# Editing a nanobody against a DUF3240 domain-containing protein

The target was a DUF3240 domain-containing protein from Gammaproteobacteria.

Target sequence: MNENPLVQLTLAYPRPAERQLLADLLEIDPDLAGFTTLHAEGHGHGFARASVQEQVSGRAERALLLAVLPEDSARRLVEGLRMRLPSPEIAYWMSPIIEFGRIVE

Starting nanobody, numbered sequentially along the chain: QVQLQESGGGLVQAGGSLRLSCAASGRTSSILIMGWFRQAPGKEREFVAAILATGSVTKYVDSVKGRFTISRDNSKNTVYLEMNSLKPEDTAVYYCGAITELSSSKNFLARFAYWGQGTQVTVSS

Predicted starting complex, target first:
Amino acid sequence: MNENPLVQLTLAYPRPAERQLLADLLEIDPDLAGFTTLHAEGHGHGFARASVQEQVSGRAERALLLAVLPEDSARRLVEGLRMRLPSPEIAYWMSPIIEFGRIVE
Amino acid sequence: QVQLQESGGGLVQAGGSLRLSCAASGRTSSILIMGWFRQAPGKEREFVAAILATGSVTKYVDSVKGRFTISRDNSKNTVYLEMNSLKPEDTAVYYCGAITELSSSKNFLARFAYWGQGTQVTVSS
Repeated sequence: MNENPLVQLTLAYPRPAERQLLADLLEIDPDLAGFTTLHAEGHGHGFARASVQEQVSGRAERALLLAVLPEDSARRLVEGLRMRLPSPEIAYWMSPIIEFGRIVE
Repeated sequence: QVQLQESGGGLVQAGGSLRLSCAASGRTSSILIMGWFRQAPGKEREFVAAILATGSVTKYVDSVKGRFTISRDNSKNTVYLEMNSLKPEDTAVYYCGAITELSSSKNFLARFAYWGQGTQVTVSS
């Protein structure tokens, strides 16, 4: 019976918020293991609060943060963010992980 | 499931101090937030303080900021409310509660699924 399986936590957020987001994540969980950030381009309704430059280009600068961690830890990170950085422009989702490992131990 | 048991209430004179404890048992690994609420006779239950299960983030109602401190034991199963500079208006039954599920609801009180039976705090003038 696996009561705390690994999940992939994905955070999607405006790129200017990244510095504050990362600071809050480390305060919530100082032992947060490795994660990856991706620069992305938002299209469509993601322009609701776009800058003048983004409005002219028709694209909004977004980012994704990806982390693999136990489900309970991921839930606590999300709740910690809600307490510290309540923002309607930050979205998250969790995906089940079938298997995680290093190619070489 | 989660069970919560408060302790540490009592009678104290204004300006005094008390420390409340809340011991959690059962499926405690599912707890995201523990918090304290209070209810005076004839009034609605009101938020006092909350702490993230990791202990790293806290929140307080404005009327207790600087006087009350929420914390948790290294065991992670006990949460404390240190109450200093107590006033008669702090008189209430204090309830410990726990949130165990994520939700985007703005009704913070409604998110607490588990409650203790309460402990009485009475502050005399």

All structures and changes in binding described here were computed, and none was measured.

## Thr54→Asn

Thr54 lay in CDR2 of the starting binder, which had no reliable modelled placement on the target. The predicted effect of the edit was positive, and this variant became the baseline. Asn54 formed a hydrogen bond with the backbone of target Ile28. Its amide reaches farther than a threonine hydroxyl, which may have helped anchor the loop.

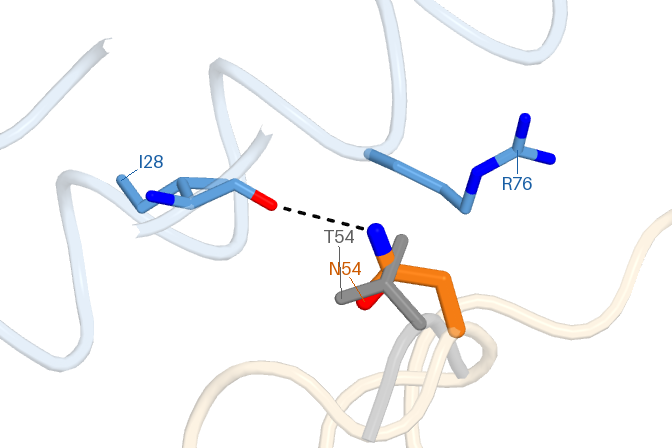
Thr54→Asn beside target Ile28 and Arg76, with the old side chain gray, the new one orange and target residues blue. Dashes in these pictures mark polar contacts in a single prediction; some don't hold up in repeat predictions, and the text doesn't count them.

## Ser30→Lys + Glu101→Ile

Ser30 in CDR1 had no consistent partner, while Glu101 in CDR3 grazed target Arg75. Predicted binding was essentially unchanged, so the baseline stood. Lys30 made a salt bridge to target Asp72 and a hydrogen bond to the backbone of Glu3, and Ile101 made no lasting contact. Exposed polar pairs often gain little, because they replace interactions with water.

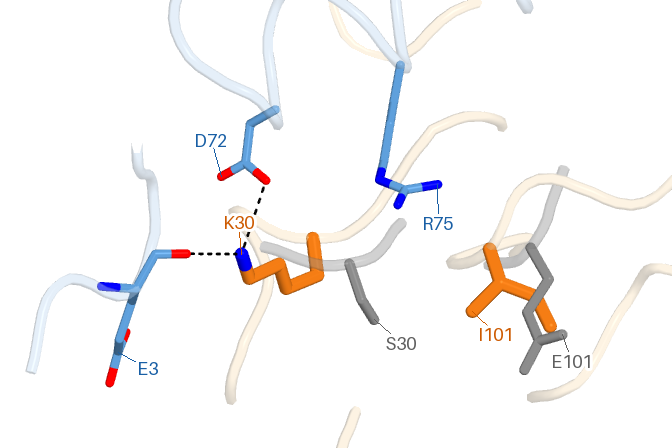
Ser30→Lys + Glu101→Ile, with target Glu3, Asp72 and Arg75.

## Ile33→Ala + Ala53→Ser + Glu101→Pro + Leu102→Asp

Ile33 in CDR1 rested against target Glu79 and Met83, and Leu102 in CDR3 against Arg75, Val78 and Tyr92. Ala53 in CDR2 and Glu101 only brushed target Arg76 and Arg75, respectively. The variant was expected to be a much stronger binder and became the baseline.

Pro101 lay against target Arg75, Ala33 and Ser53 made only glancing contacts, and Asp102 had no regular partner. Binder Ser103 lost a backbone hydrogen bond to target Arg82, but binder Leu52, Ile99 and Phe108 gained contacts with Arg76, Glu79 and Met83, respectively. The loops probably settled more favorably on this helix, though no single edit could be credited.

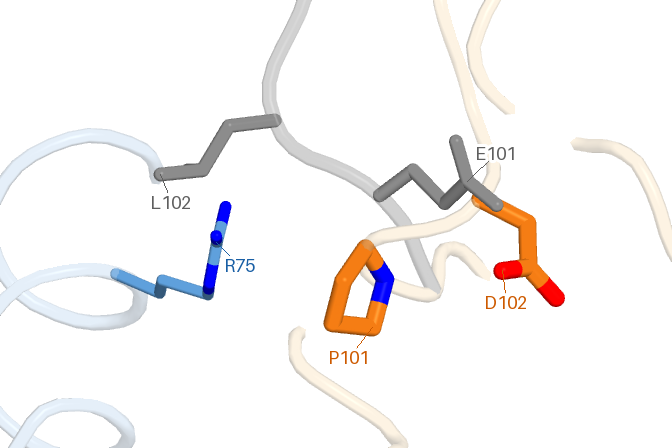
Leu102→Asp and Glu101→Pro near target Arg75, with the old binder laid onto the new pose.

## Leu32→Trp + Asn54→Ile

Leu32 in CDR1 lay against target Arg75 and Glu79. Asn54 bonded to the target's Ile28 backbone and leaned on Arg76. The predicted effect was strongly negative, and the variant was dropped. It could not be placed reliably on the target. Isoleucine has no side-chain hydrogen-bond donor, and tryptophan may have been too bulky, so either edit could have been responsible.

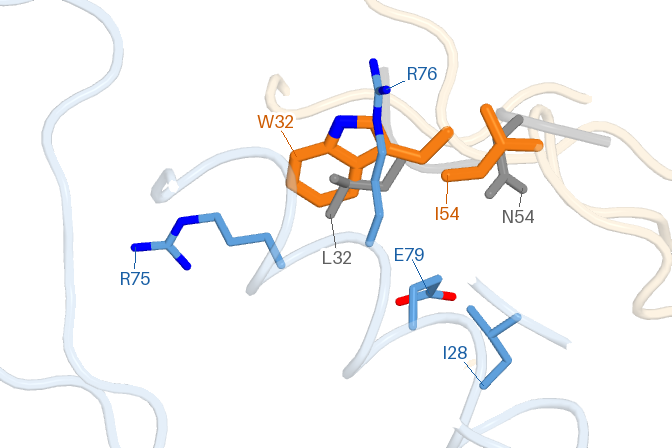
Leu32→Trp + Asn54→Ile, with target Ile28, Arg75, Arg76 and Glu79.

## Phe108→Gln + Arg111→Lys

In CDR3, Phe108 contacted target Met83. Arg111 formed a salt bridge with target Glu79 and lay against both it and the like-charged Arg82. A weaker binder was expected, and neither edit was kept. Gln108 found no stable partner, Lys111 retained the salt bridge without the packing, and binder Leu32 lost contact with Glu79. Preserving the charge apparently did not compensate for losing close surface contact.

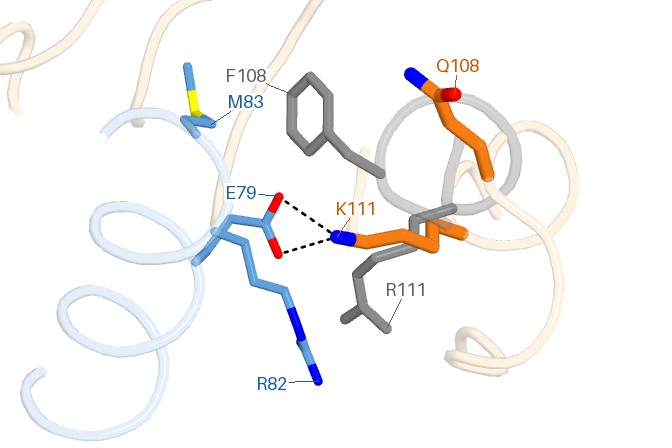
Arg111→Lys and Phe108→Gln, with target Glu79, Arg82 and Met83.

## Ile99→Leu

Ile99 in CDR3 sat against target Glu79. The predicted effect of this single edit was negative, so isoleucine stayed. Leu99 still reached Glu79, but binder Arg111 no longer packed against that residue. Leucine has the same volume as isoleucine but branches farther from the backbone, a difference in shape that may have disturbed its neighbors.

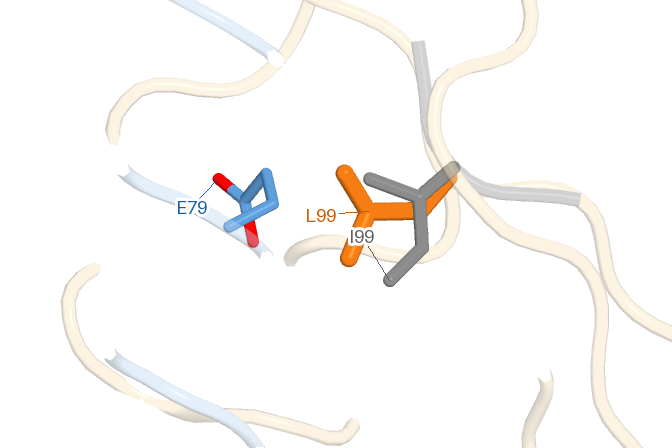
Ile99→Leu beside target Glu79.

## Ile99→Val + Lys106→Asp

Ile99 touched target Glu79, whereas Lys106, also in CDR3, had no persistent contact. This variant was expected to be a stronger binder, and both edits entered the baseline.

Val99 kept the Glu79 contact. Asp106 formed a salt bridge and a backbone hydrogen bond with target Arg82, which binder Phe108 now also reached. Valine keeps isoleucine's branching in a smaller volume, and aspartate replaced a positive charge near an arginine. Either could have helped.

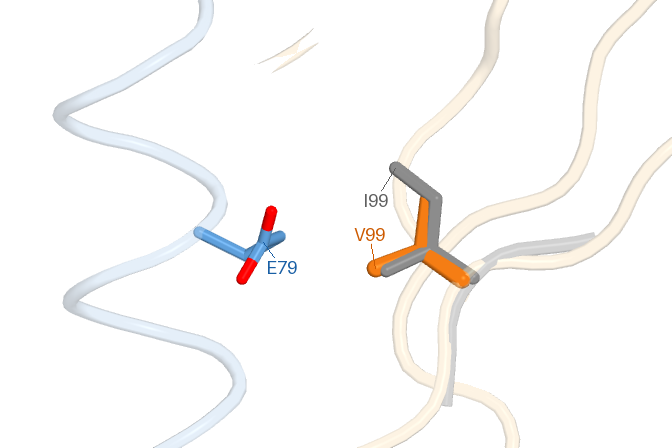
Ile99→Val beside target Glu79.

## Ser53→Ala + Val99→Ile

In the baseline, Ser53 was hydrogen-bonded to target Arg76 and Val99 touched Glu79. Restoring the starting residues had a negative predicted effect, and the baseline held. Ala53, lacking a hydroxyl, lost Arg76. Ile99 still met Glu79, but binder Phe108 lost its contacts with target Glu79 and Arg82. The missing bond, crowding by the extra methyl group at 99, or both might explain the decline.

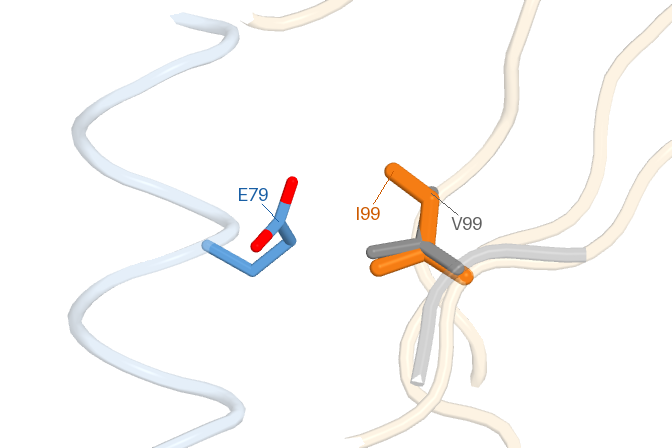
Val99→Ile beside target Glu79.

## Asp106→Ser

Asp106 held target Arg82 through a salt bridge and a backbone hydrogen bond. The predicted effect was neutral, and aspartate was retained. Ser106 only skimmed Arg82, so those bonds seemed to add little. The earlier gain may instead have come from Val99 or from removing the lysine.

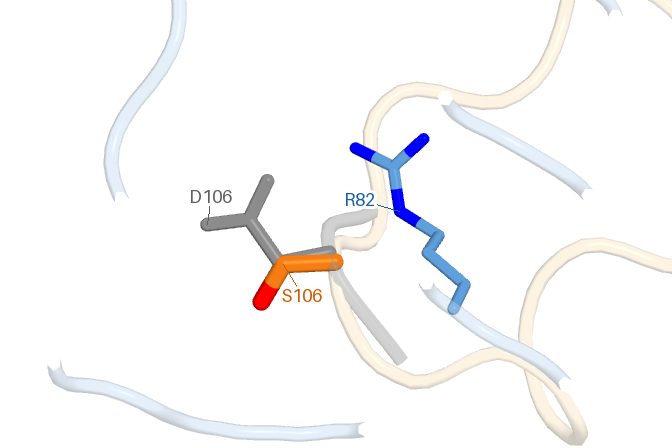
Asp106→Ser beside target Arg82.

## Ser104→Thr + Ala113→Asn

Neither of these CDR3 residues engaged the target consistently. The variant was expected to bind about as well as the baseline and was not adopted. The new side chains also stayed clear of the target, which probably explained the tolerance. Elsewhere, binder Lys59 gained a hydrogen bond to the target's Met83 backbone, while Val99 lost contact with Glu79.

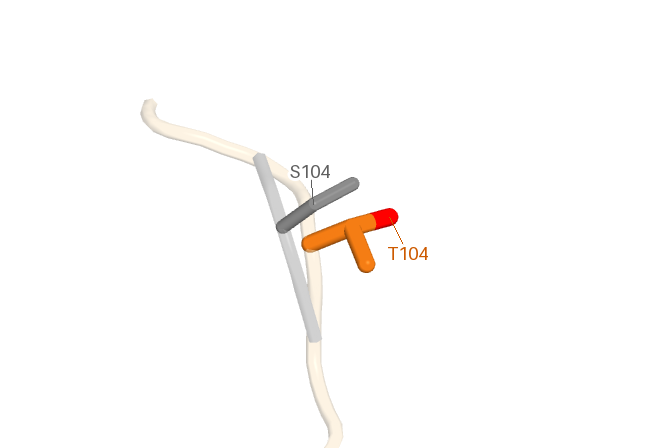
Ser104→Thr, with no target residue close enough to be drawn.

## Leu32→Asp + Asn54→Asp

Leu32 lay along target Arg75 and Glu79, and Asn54 engaged the Ile28 backbone and Arg76. The variant was expected to be a far weaker binder and was discarded. No dependable binding arrangement emerged. Despite the nearby arginines, Asp32 may have been repelled by Glu79, and charged Asp54 could not donate a hydrogen bond as asparagine can.

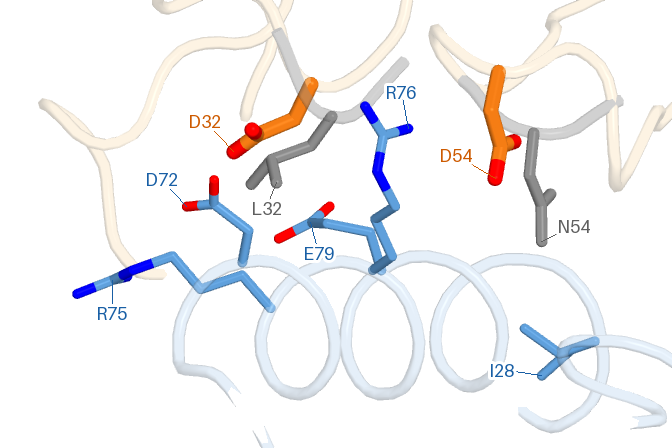
Leu32→Asp + Asn54→Asp, with target Ile28, Asp72, Arg75, Arg76 and Glu79.

## Asn54→Thr + Ser56→Leu + Pro101→Trp + Ser105→Glu

In CDR2, Asn54 and Ser56 both bonded to the target's Ile28 backbone, with Asn54 also touching Arg76 and Ser56 resting on Ile28. In CDR3, Pro101 contacted target Arg75 and Ser105 grazed Arg82. The predicted effect was negative, leaving the baseline in place.

Trp101 spread across target Glu71, Asp72 and Arg75, Leu56 met Pro30, and Thr54 and Glu105 made only faint contacts. Binder Lys59 gained a bond to the Met83 backbone, but Leu52 lost target Arg76 and Val99 lost Glu79. Both bonds to Ile28 were also gone, and the new contacts apparently did not offset these losses.

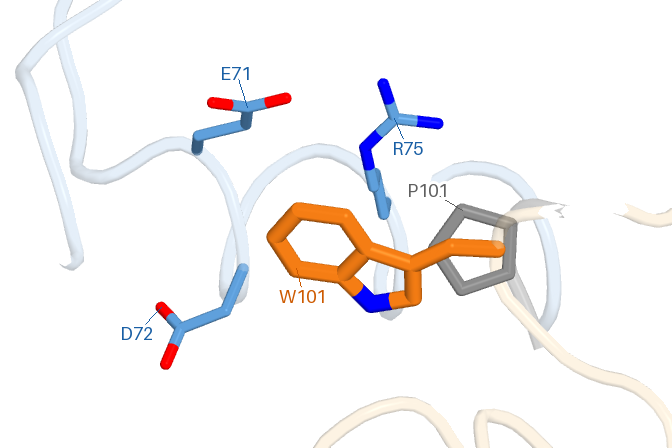
Pro101→Trp, with target Glu71, Asp72 and Arg75.

## Ile51→Pro + Ser56→Glu

Ile51 in CDR2 brushed target Met83, while Ser56 lay against Ile28 and bonded to its backbone. A much weaker binder was expected, and the edits were set aside. The modelled placement became uncertain. Proline may have distorted the strand leading into the loop, and glutamate would have put a negative charge near target Glu27 in place of a hydroxyl.

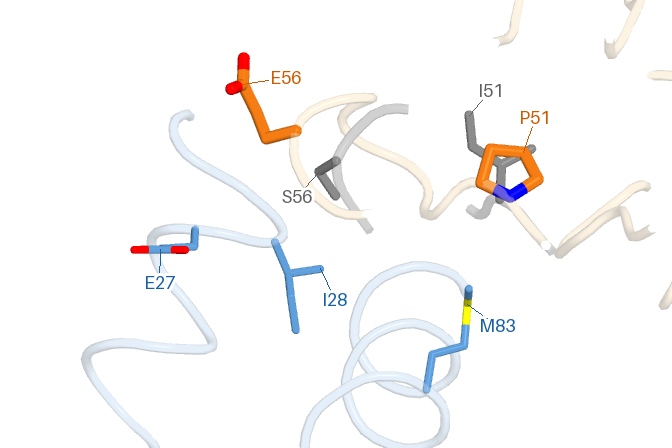
Ser56→Glu and Ile51→Pro near target Glu27, Ile28 and Met83, with the variant laid onto the earlier design's pose.

## Ala50→Asn + Leu52→Asn

Ala50, at the start of CDR2, only skimmed target Met83. Leu52 lay across target Arg76, Glu79, Gly80 and Met83. The predicted effect was large and negative, so the baseline remained. The variant had no trustworthy position on the target. Glycine leaves a hollow on a helix that suits a nonpolar side chain, and two amides near this patch were probably costly to bury.

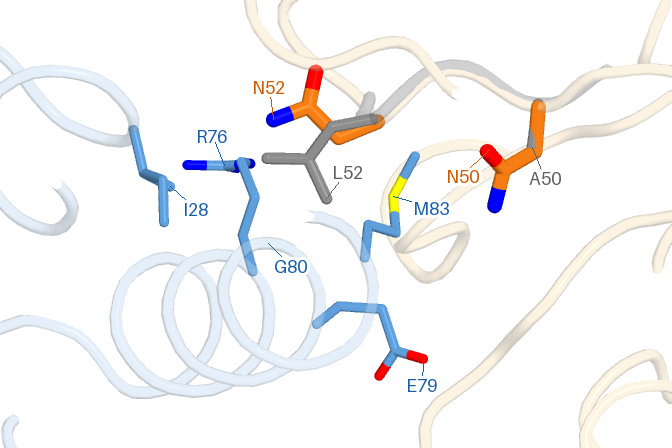
Leu52→Asn and Ala50→Asn near target Ile28, Arg76, Glu79, Gly80 and Met83, with the variant laid onto the earlier design's pose.

## Leu32→Ile + Ser53→Ala + Ser104→Asn + Leu109→Glu

Leu32 contacted target Arg75 and Glu79, and Ser53 bonded to Arg76. Ser104 and Leu109 in CDR3 had no regular partners. The variant was expected to be a weaker binder and was not carried forward.

Ile32 kept leucine's contacts, Asn104 gained a hydrogen bond to target Arg82, and Ala53 and Glu109 made no lasting contact. Binder Leu52 lost target Met83, Phe108 lost Glu79, and Asp106 lost its backbone bond to Arg82. Losing the Ser53 bond again coincided with a decline, although the cause was not isolated.

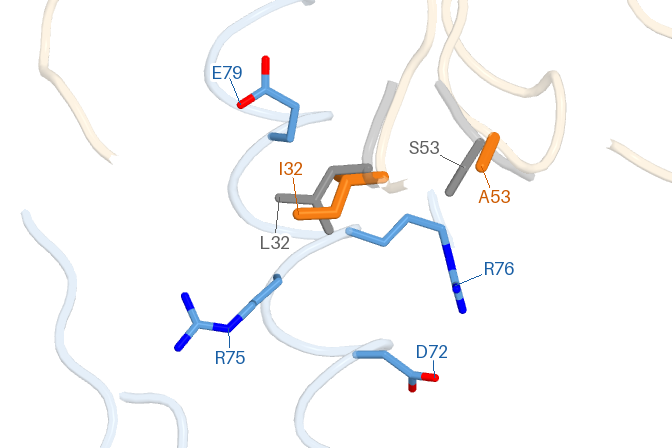
Leu32→Ile and Ser53→Ala, with target Asp72, Arg75, Arg76 and Glu79.

## Ser53→Arg + Phe108→His

Ser53 bonded to target Arg76, and Phe108 covered Glu79, Arg82 and Met83. The predicted effect was sharply negative, and both edits were rejected. Neither new residue held a contact. Binder Asp106 also lost its backbone bond to Arg82, and Arg111 its packing against Glu79. Arg53 may have been repelled by Arg76, while the smaller, more polar histidine ring probably suited Met83 poorly.

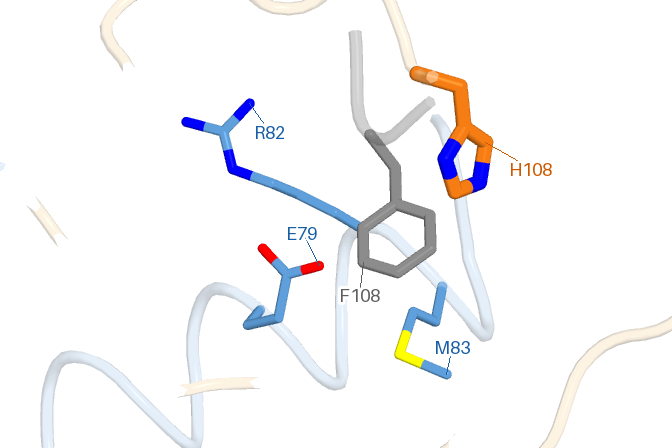
Phe108→His, with target Glu79, Arg82 and Met83.

## Leu32→Phe + Ile51→Thr + Ser53→Ala + Arg111→Glu

Leu32 touched target Arg75 and Glu79, Ile51 grazed Met83, and Ser53 bonded to Arg76. Arg111 paired with target Glu79 and lay against Arg82. This combination was expected to be a far weaker binder and was dropped. It yielded no credible complex. Repulsion between Glu111 and Glu79 was one plausible cause, alongside the bulk of Phe32 and the missing hydroxyl at 53.

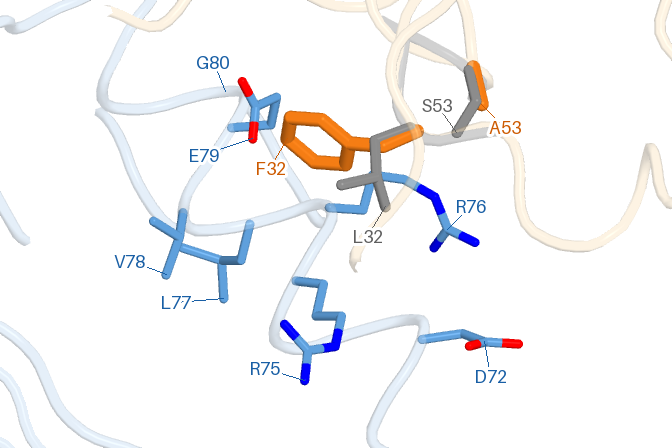
Leu32→Phe and Ser53→Ala near target Asp72 and Arg75 through Gly80, with the variant laid onto the earlier design's pose.

## Leu52→Asn

Leu52, here edited alone, spanned target Arg76, Glu79, Gly80 and Met83. The predicted effect was negative, and leucine stayed. Asn52 kept only Met83. Binder Leu32 and Ser53 picked up packing against target Arg76, but Asn54 lost it, and Ser56 traded its hold on Ile28 for contact with Glu27. A nonpolar side chain at 52 therefore seemed to help seat the loop. The larger decline with Ala50→Asn suggested that edit had added its own cost.

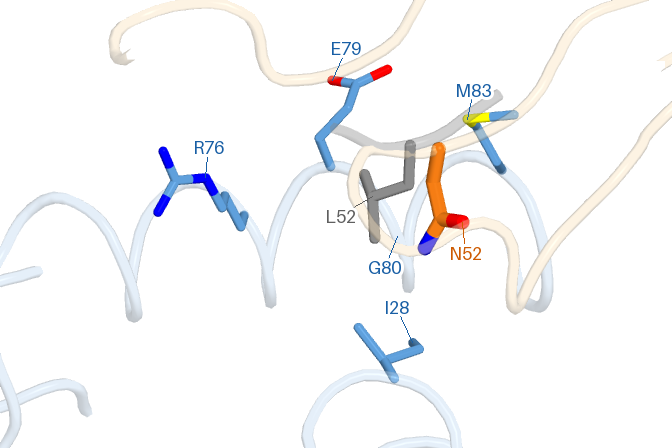
Leu52→Asn, with target Ile28, Arg76, Glu79, Gly80 and Met83.

## Ala50→Pro + Thr58→Ser + Ser105→Ile + Phe108→His

Ala50 and Thr58 in CDR2 lightly touched target Met83, Ser105 brushed Arg82, and Phe108 lay over Glu79, Arg82 and Met83. A much weaker binder was expected, and the baseline was kept. The variant's placement was unreliable. Proline might have disrupted the strand at 50, and histidine might again have weakened the packing at 108, but the edits could not be separated.

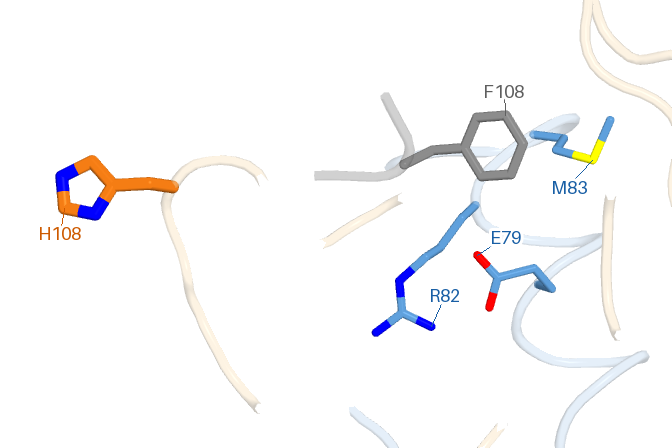
Phe108→His near target Glu79, Arg82 and Met83, with the variant laid onto the earlier design's pose.

## The final design and what the target favors

The best design carried Ile33→Ala + Ala53→Ser + Thr54→Asn + Ile99→Val + Glu101→Pro + Leu102→Asp + Lys106→Asp. It was expected to be a much stronger binder than the start, with moderate confidence in its modelled interface.

Final sequence: QVQLQESGGGLVQAGGSLRLSCAASGRTSSILAMGWFRQAPGKEREFVAAILSNGSVTKYVDSVKGRFTISRDNSKNTVYLEMNSLKPEDTAVYYCGAVTPDSSSDNFLARFAYWGQGTQVTVSS

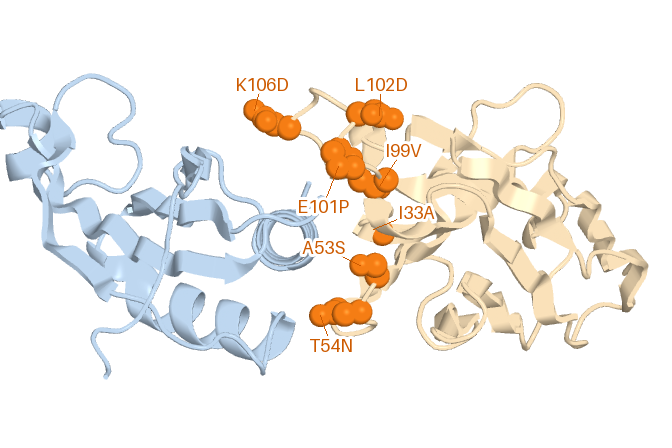
The final complex, with the target pale blue, the binder pale orange and side chains that differ from the start as orange spheres.

The predictions favored covering the target's helical face from Arg75 to Met83 with well-fitted nonpolar side chains. Binder Leu52 lay over Gly80 and its neighbors, Phe108 over Glu79, Arg82 and Met83, and Leu32 against Arg75 and Glu79. Compact Val99 and Pro101 met Glu79 and Arg75, respectively, while Val57 and Lys59 added contacts with Met83.

Small, neutral polar residues were favored in CDR2, with Asn54 and Ser56 bonding to the target's Ile28 backbone and Ser53 to Arg76. Binder Arg111 supplied both charge and packing at target Glu79, whereas the salt bridge from Asp106 to Arg82 appeared dispensable.

Single edits supported Asn54 and Leu52 and argued against leucine at 99. With less certainty, because the edits came in groups, the predictions disfavored aromatic or acidic residues at binder position 32, proline at 50 or 51, polar replacements for Phe108, charge reversal at 111 and loss of the CDR2 hydrogen bonds.